# Minibinder edits against an Ilumatobacter monooxygenase

The target was the antibiotic biosynthesis monooxygenase from Ilumatobacter sp.

Target sequence: MSKISLIAKITAADGKSTDLRDALGRLVAAADEEDGLEVYSAHAANDEPGTFYFFELYRDGDALSTHGQSEAMKAAMAAVGECLGGAPELTMMTPVVAKGLDL

Starting binder: MKKFKSKEEKYDYGIEEFREIIEDYFEEKGYDIEDAEISISLLIMYYGMYLWGPAQDEEDIEEGADDVIEIIDEYLNQ

Here is the predicted structure of the unmutated complex.
């Protein structure tokens, strides 16, 4: 079984940090509909106000390709988009070992 | 050239542009169709947020597509 992991750096526009944090909560809640999205978590960068890092774990490429397709996800992604200061920064990865993740 | 009447129109246009640009690039480079699916998924997952929000016009959309291609190409050539 080949799983895919991803880190996304997401930075709020000036004055939008609280709104972005709220929108990320909606995004995570909407992700419940995605069976193949196994881990979906946002983490605030302690040294960079308004910057968040998402860690994501997908069961396979099919799960990745269907990510964000539901109407709830599209609405949540639009809410996040309203708060962004620019394009996200993405790092595609392959999981190697873990404690607390089902690899 | 094109002026968008709504955020939804901008988003829909940008998604189709991203899809076309990425598919053309993969065909030009001879990349696998499965890799094209991964690129489209990255587009939808994160650059959809950019397309909905900060992107203002066709130039921004094209710049975003170039950035995504750079990221994906770097990933695929490792």
């Amino acid at each position: 079984m080949s799983k895919i992991s991803l880190i996304a750096k997401i930075t709020a526009a000036d004055g939008k940090s609280t709104d972005l944090r709220d929108a990320l909560g909606r995004l995570v809640a909407a992700a419940d509909e995605e069976d193949g999205l196994e881990v979906y978590s946002a983490h605030a960068a302690n040294d960079e106000p308004g910057t968040f890092y998402f860690f994501e774990l997908y069961r396979d490429g099919d799960a990745l390709s269907t990510h964000g397709q539901s109407e709830a996800m599209k609405a949540a992604m639009a809410a996040v988009g309203e708060c962004l200061g620019g394009a996200p920064e993405l790092t595609m990865m392959t999981p190697v070992v873990a404690k607390g993740l089902d690899l | 050239m094109k002026k968008f009447k709504s955020k939804e129109e901008k988003y829909d246009y940008g998604i189709e542009e991203f899809r076309e640009i990425i598919e053309d690039y993969f065909e030009e480079k001879g990349y696998d169709i499965e890799d094209a699916e991964i690129s489209i998924s990255l587009l939808i997952m994160y650059y959809g947020m950019y397309l909905w929000g900060p992107a203002q016009d066709e130039e921004d959309i094209e710049e975003g597509a170039d950035d995504v291609i750079e990221i994906i190409d770097e990933y695929l050539n490792q």

All structures and binding outcomes here come from computed models of the interface, not from measurements.

## S41M/P54T

S41M/P54T was strongly disfavored by the calculation relative to the starting binder. Binder Ser41, in helix 2, had hydrogen-bonded to the backbone of target Ser65, while the binder's loop residue Pro54 lay against target Leu84 and Gly86. The variant could not be placed reliably, leaving its contacts unknown.

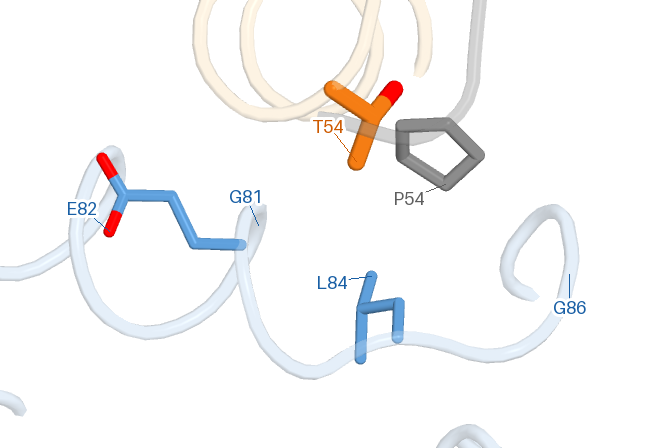
P54T near target Leu84 and Gly86, with the old side chain gray, the new one orange and target residues blue. Only one of the repeated predictions is pictured each time, with dashes for its possible hydrogen bonds; the discussion ignores those that don't recur across predictions.

## I44F/Y50F/G53D

I44F/Y50F/G53D was predicted to impair binding severely. Binder Tyr50 had rested on target Gly86 and Ala87, whereas Ile44 and Gly53 only grazed the target. Larger side chains may not fit at those two positions, but no dependable pose emerged to show this.

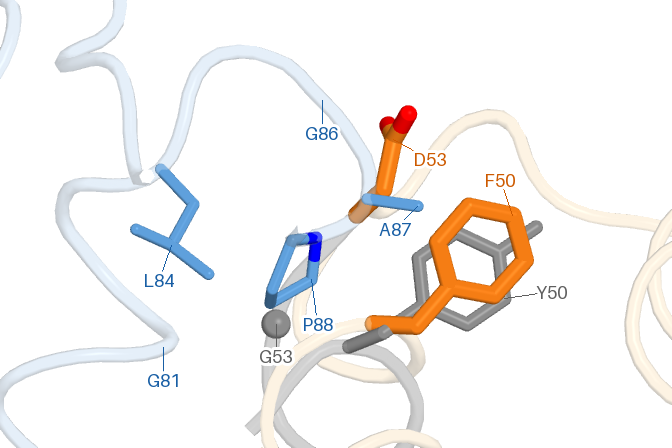
Y50F and G53D beside target Gly81, Gly86 and Ala87.

## S41L/M49F/P54D

The calculation heavily disfavored S41L/M49F/P54D. It removed the binder's Ser41 hydroxyl, replaced the flexible Met49 that met target Met77 and Val80, and put a charge where proline had touched target Leu84. The resulting arrangement was uncertain.

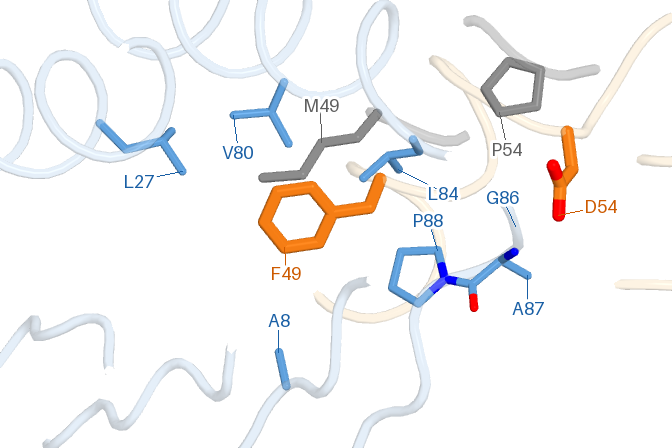
M49F and P54D with target Val80, Leu84 and Gly86.

## K7Y/P54V

K7Y/P54V was predicted to impair binding. Binder Lys7, in helix 1, had formed a salt bridge with target Glu82, which tyrosine cannot make, and valine lacks proline's constraint on the loop. Either might explain why the placement became unreliable.

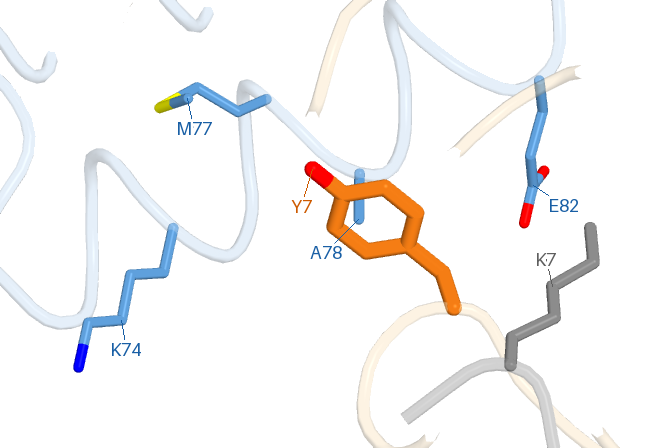
K7Y near target Ala78 and Glu82.

## I38E/L42R/I72L

I38E/L42R/I72L was favored by the calculation and became the current lead. Binder Leu42 had contacted target Leu90 and Met92. Arg42 instead formed a salt bridge with target Glu34 and hydrogen bonds to Tyr58 and the backbone of Ala63, Leu64 and Ser65, a cluster of acceptors that plausibly suits arginine's several donors.

Binder Glu38 lay along target Gly61, Asp62, Leu64 and Ser65, despite sharing the charge of Asp62, where isoleucine had only brushed Leu64. Binder Ser41 shifted its hydrogen bonding to target Thr66, and binder position 72 made no lasting contact before or after.

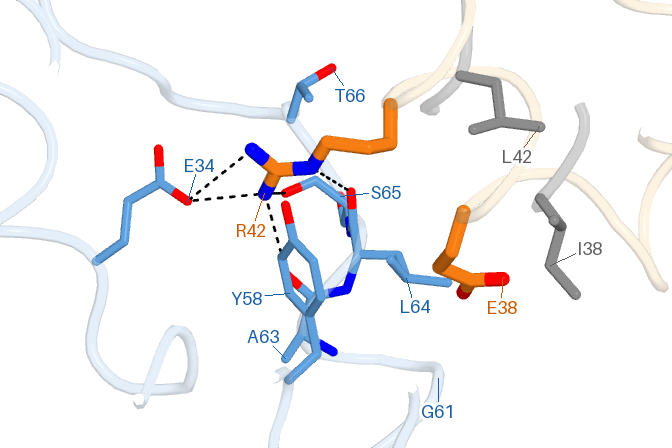
L42R and I38E among target Glu34, Tyr58, Gly61 and Leu64.

## E38I/R42L

The reversion E38I/R42L was predicted to impair binding greatly compared with the current lead. Binder Leu42 exchanged arginine's polar network for nonpolar contacts with target Leu6, Leu64 and Met92, and binder Ile38 reached only target Gly61. Because I72L remained, the earlier gain appeared to depend on one or both reverted positions.

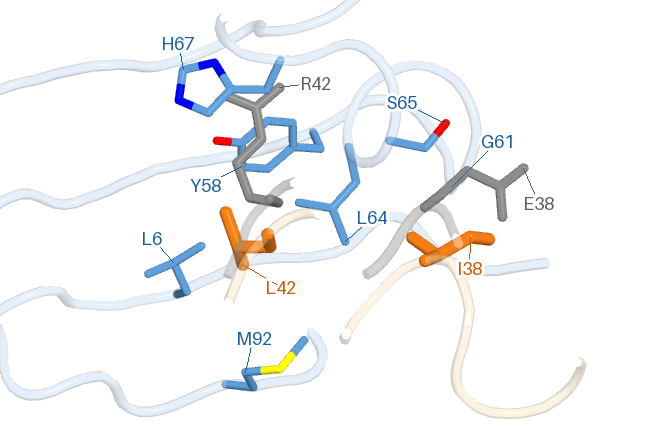
R42L and E38I with target Leu6, Gly61, Leu64 and Met92.

## E38I/P54M

E38I/P54M was strongly disfavored. Although binder Arg42 remained, the variant had no well-defined pose. This suggested a role for binder Glu38 along target Gly61 to Ser65, for binder Pro54 against target Leu84, or for both.

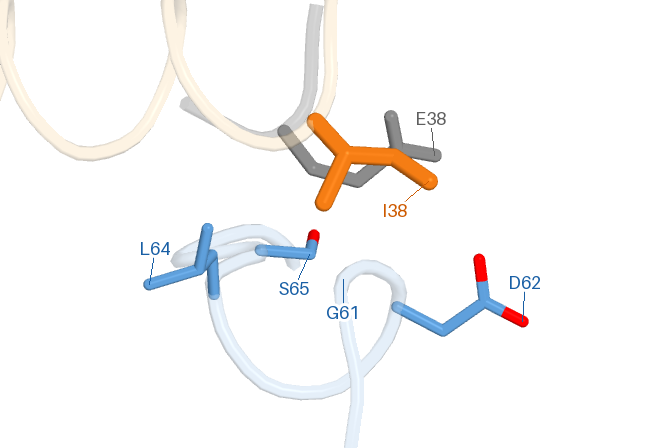
E38I beside target Asp62 and Leu64, with the variant laid onto the earlier design's pose.

## K7R/M49L

Predicted binding was greatly impaired by K7R/M49L. Arginine kept the charge that had paired with target Glu82, and leucine kept the nonpolar character that had met target Met77 and Val80. Shape may therefore matter, though the model was too uncertain to show at which site.

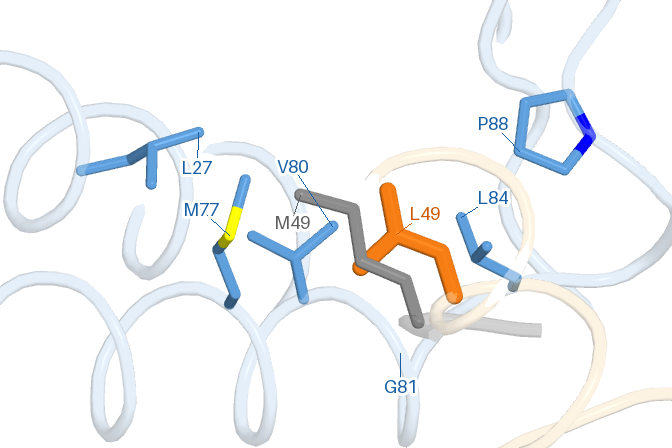
M49L near target Leu27, Met77 and Val80.

## M45F/E62K

M45F/E62K was predicted to improve binding and was carried forward. Binder Met45 had touched target Thr66 and Met77; Phe45 kept both and added Leu27, Gln69 and Met73, suggesting that the ring filled this partly nonpolar pocket better. Binder Tyr11 also gained contact with target Met77. Binder position 62, in helix 3, had no steady partner, but its contribution was not isolated.

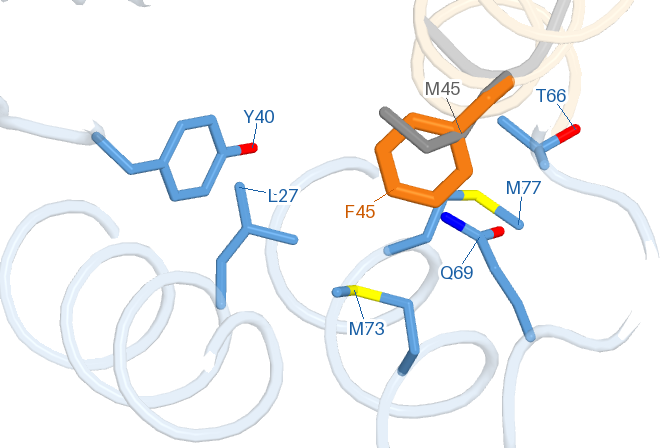
M45F among target Leu27, Thr66, Gln69, Met73 and Met77.

## E38Y/Y47V

The calculation strongly disfavored E38Y/Y47V against the new lead. Binder Tyr47 had contacted target Ala87 and Leu90 and hydrogen-bonded to the Pro88 backbone. Valine lacks that reach and hydroxyl, and binder Tyr38 may have crowded the target near Asp62, but no trustworthy pose resulted.

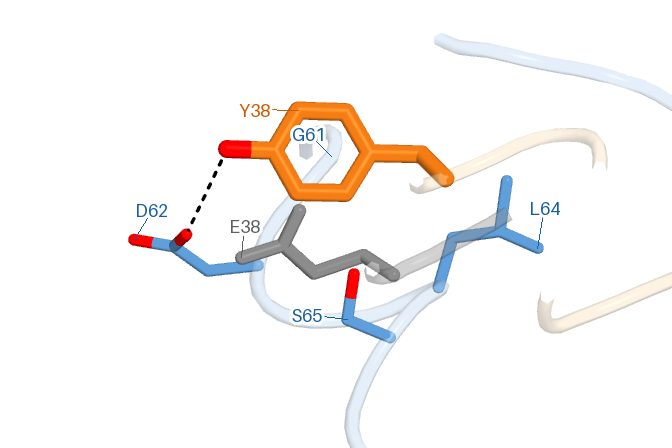
E38Y beside target Gly61, Asp62 and Ser65.

## W52F/I71V

W52F/I71V was predicted to impair binding sharply. Binder Trp52 had covered target Ala78 and Gly81 and hydrogen-bonded to Glu82, while binder Ile71 met target Leu90 and Met92. Both replacements were smaller, and phenylalanine has no ring donor, which may explain the unsettled placement.

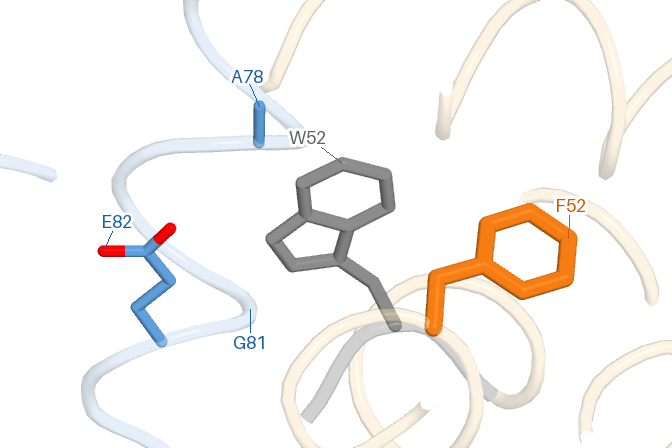
W52F with target Ala78, Gly81 and Glu82.

## E38R/F45L/G53E

E38R/F45L/G53E was heavily disfavored. It removed the binder's Phe45 ring from its pocket and added a charged side chain near target Gly81. Binder Arg38 could in principle complement target Asp62, but no reliable model supported that pairing.

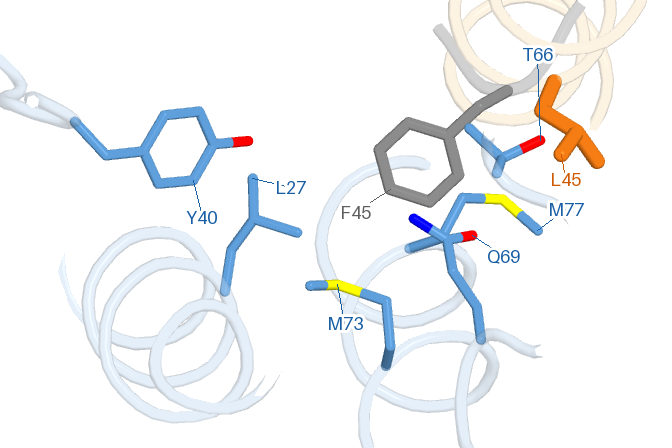
F45L near target Leu27, Met73 and Met77, with the variant laid onto the earlier design's pose.

## F45Y/M49A

A large impairment of binding was predicted for F45Y/M49A. Binder Tyr45 touched only target Gly68 and Met77, perhaps because its hydroxyl was poorly tolerated deeper in the pocket. Binder Ala49 lost methionine's contact with target Leu27 and scarcely reached Met77 and Val80.

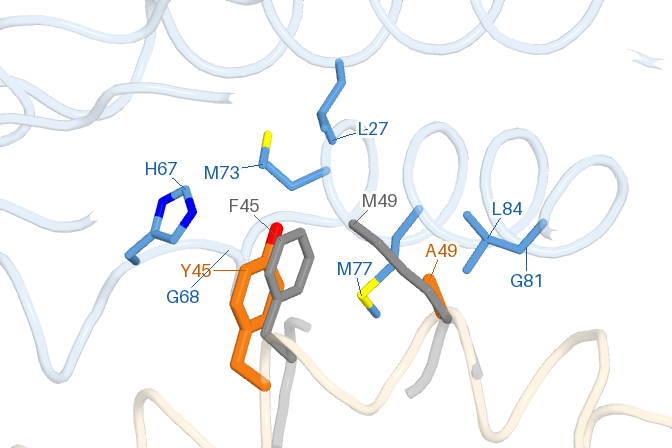
F45Y and M49A with target Leu27, Gly68 and Met77.

## K7Y/R42H/Y47N

K7Y/R42H/Y47N was strongly disfavored by the calculation. It replaced the binder side chains that had formed salt bridges with target Glu82 and Glu34 and a hydrogen bond to the Pro88 backbone. The new contacts were unresolved, but histidine, shorter and mostly neutral, seemed unlikely to reproduce arginine's network.

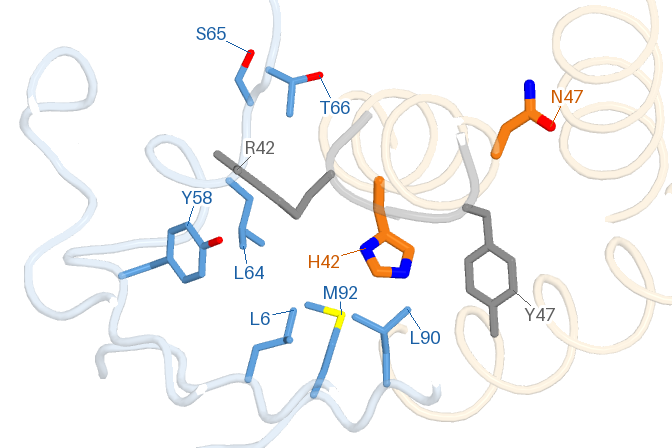
R42H and Y47N near target Tyr58, Leu64 and Leu90, with the variant laid onto the earlier design's pose.

## S39Y/M49Y/P54L

S39Y/M49Y/P54L was predicted to impair binding severely. Binder Tyr39 gained contact with target Met92, but binder Tyr49 left target Leu27 and Val80 for Lys74 and Ala78, possibly being too bulky for methionine's site. Binder Leu54 lost proline's contacts with target Leu84 through Gly86.

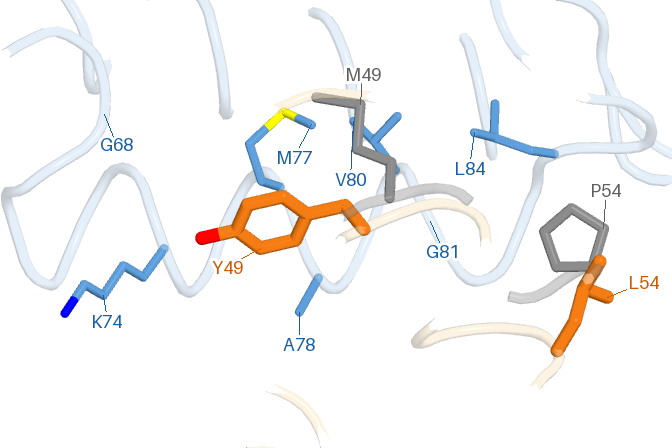
M49Y and P54L beside target Lys74, Met77, Ala78 and Leu84.

## S41K/I71L

The calculation disfavored S41K/I71L by a wide margin. Binder Lys41 leaned on target Ser65 without replacing serine's hydrogen bonds to Thr66, and nearby binder Glu38 lost contacts. Binder Leu71 kept target Leu90 but lost Met92.

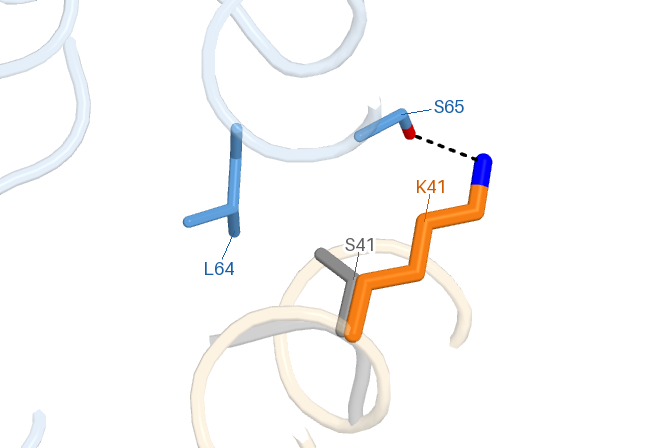
S41K near target Leu64 and Ser65, with the old binder laid onto the new pose.

## E38S/W52K/P54Y

E38S/W52K/P54Y greatly impaired predicted binding. Binder Ser38 no longer reached target Gly61 or Asp62, and binder Lys52 lost tryptophan's hydrogen bond to target Glu82 without forming a salt bridge. Binder Tyr54 kept proline's partners, making the other edits likelier causes.

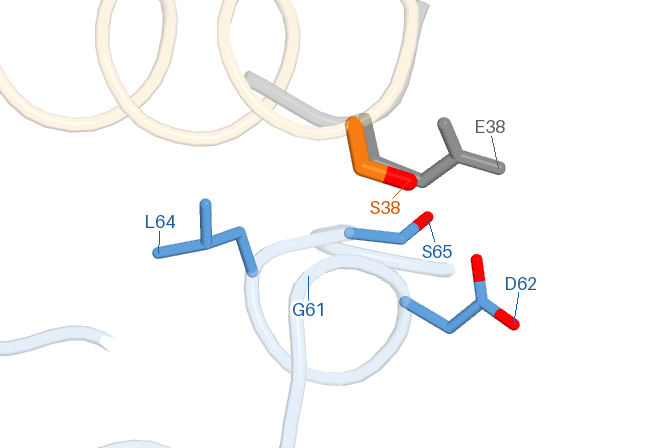
E38S with target Gly61, Asp62, Leu64 and Ser65.

## Y11L/E37N/E38H

Y11L/E37N/E38H was strongly disfavored. Binder His38 kept glutamate's contacts and added hydrogen bonds to target Gly61 and Ser65, while binder position 37 stayed unengaged, so contacts there did not explain the result. Losses between binder Tyr11 and target Met77, and between binder Ser41 and target Thr66, may have mattered more.

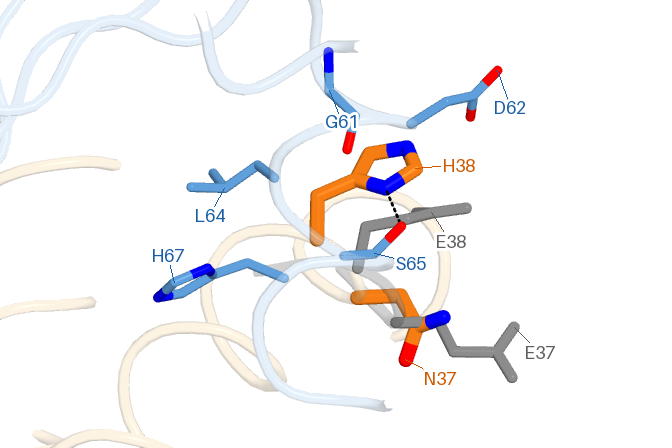
E38H and E37N near target Gly61, Asp62 and Ser65.

## E17L/S39L

E17L/S39L was predicted to improve binding and became the current lead. Binder Ser39 had only skimmed target Leu64 and Met92, whereas Leu39 settled against both, plausibly covering this nonpolar patch better. Binder position 17, in helix 1, made no steady contact, although an indirect effect remained possible.

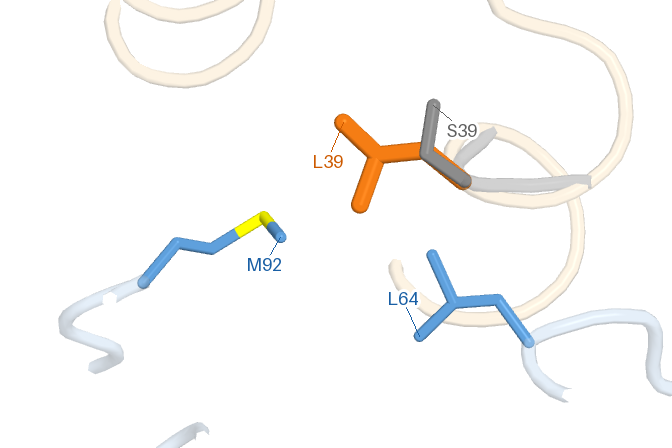
S39L beside target Leu64 and Met92.

## E17L/I38E/S39L/L42R/M45F/E62K/I72L

The best design combined these edits. It had a confidently modelled interface and was strongly favored over the starting binder.

Final sequence: MKKFKSKEEKYDYGIELFREIIEDYFEEKGYDIEDAEELISRLIFYYGMYLWGPAQDEEDIKEGADDVIEILDEYLNQ

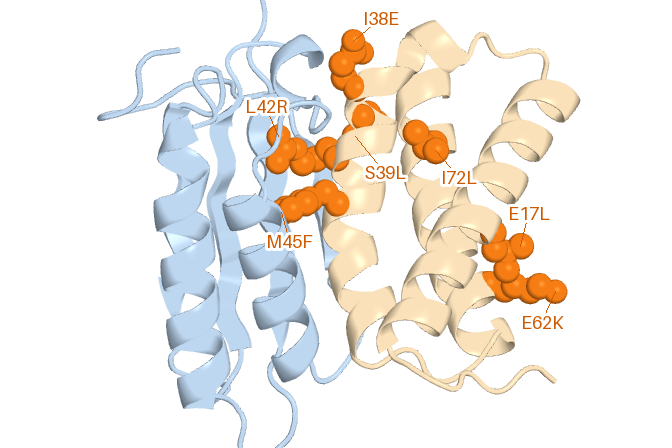
The final complex, with the target pale blue, the binder pale orange and side chains that differ from the start as orange spheres.

The predictions favored an interface carried mainly by binder helix 2. Its polar contacts came from Arg42 reaching target Glu34, Tyr58 and nearby backbone, a small Ser41 bonding to target Thr66, and Glu38 alongside target Asp62 to Ser65. Its nonpolar contacts came from an aliphatic Leu39 on target Leu64 and Met92, an aromatic Phe45 by target Leu27 and Met73, and a flexible Met49 by target Met77 and Val80.

Binder aromatics able to form hydrogen bonds completed the helix's grip: the unedited Tyr46 with target Tyr40 and Glu56, Tyr47 with the target Pro88 backbone, and Trp52 with target Glu82. The binder's positive Lys7 also paired with that glutamate, while its Tyr11, Tyr50, Pro54 and Ile71 supplied surrounding contacts.

The predictions disfavored variants that enlarged binder Ser41 or Gly53, shortened Arg42 or Tyr47, replaced Glu38, Met49, Trp52 or Pro54, or changed Phase45 to leucine or tyrosine. Every variant combined edits, so these preferences at individual positions remain inferences.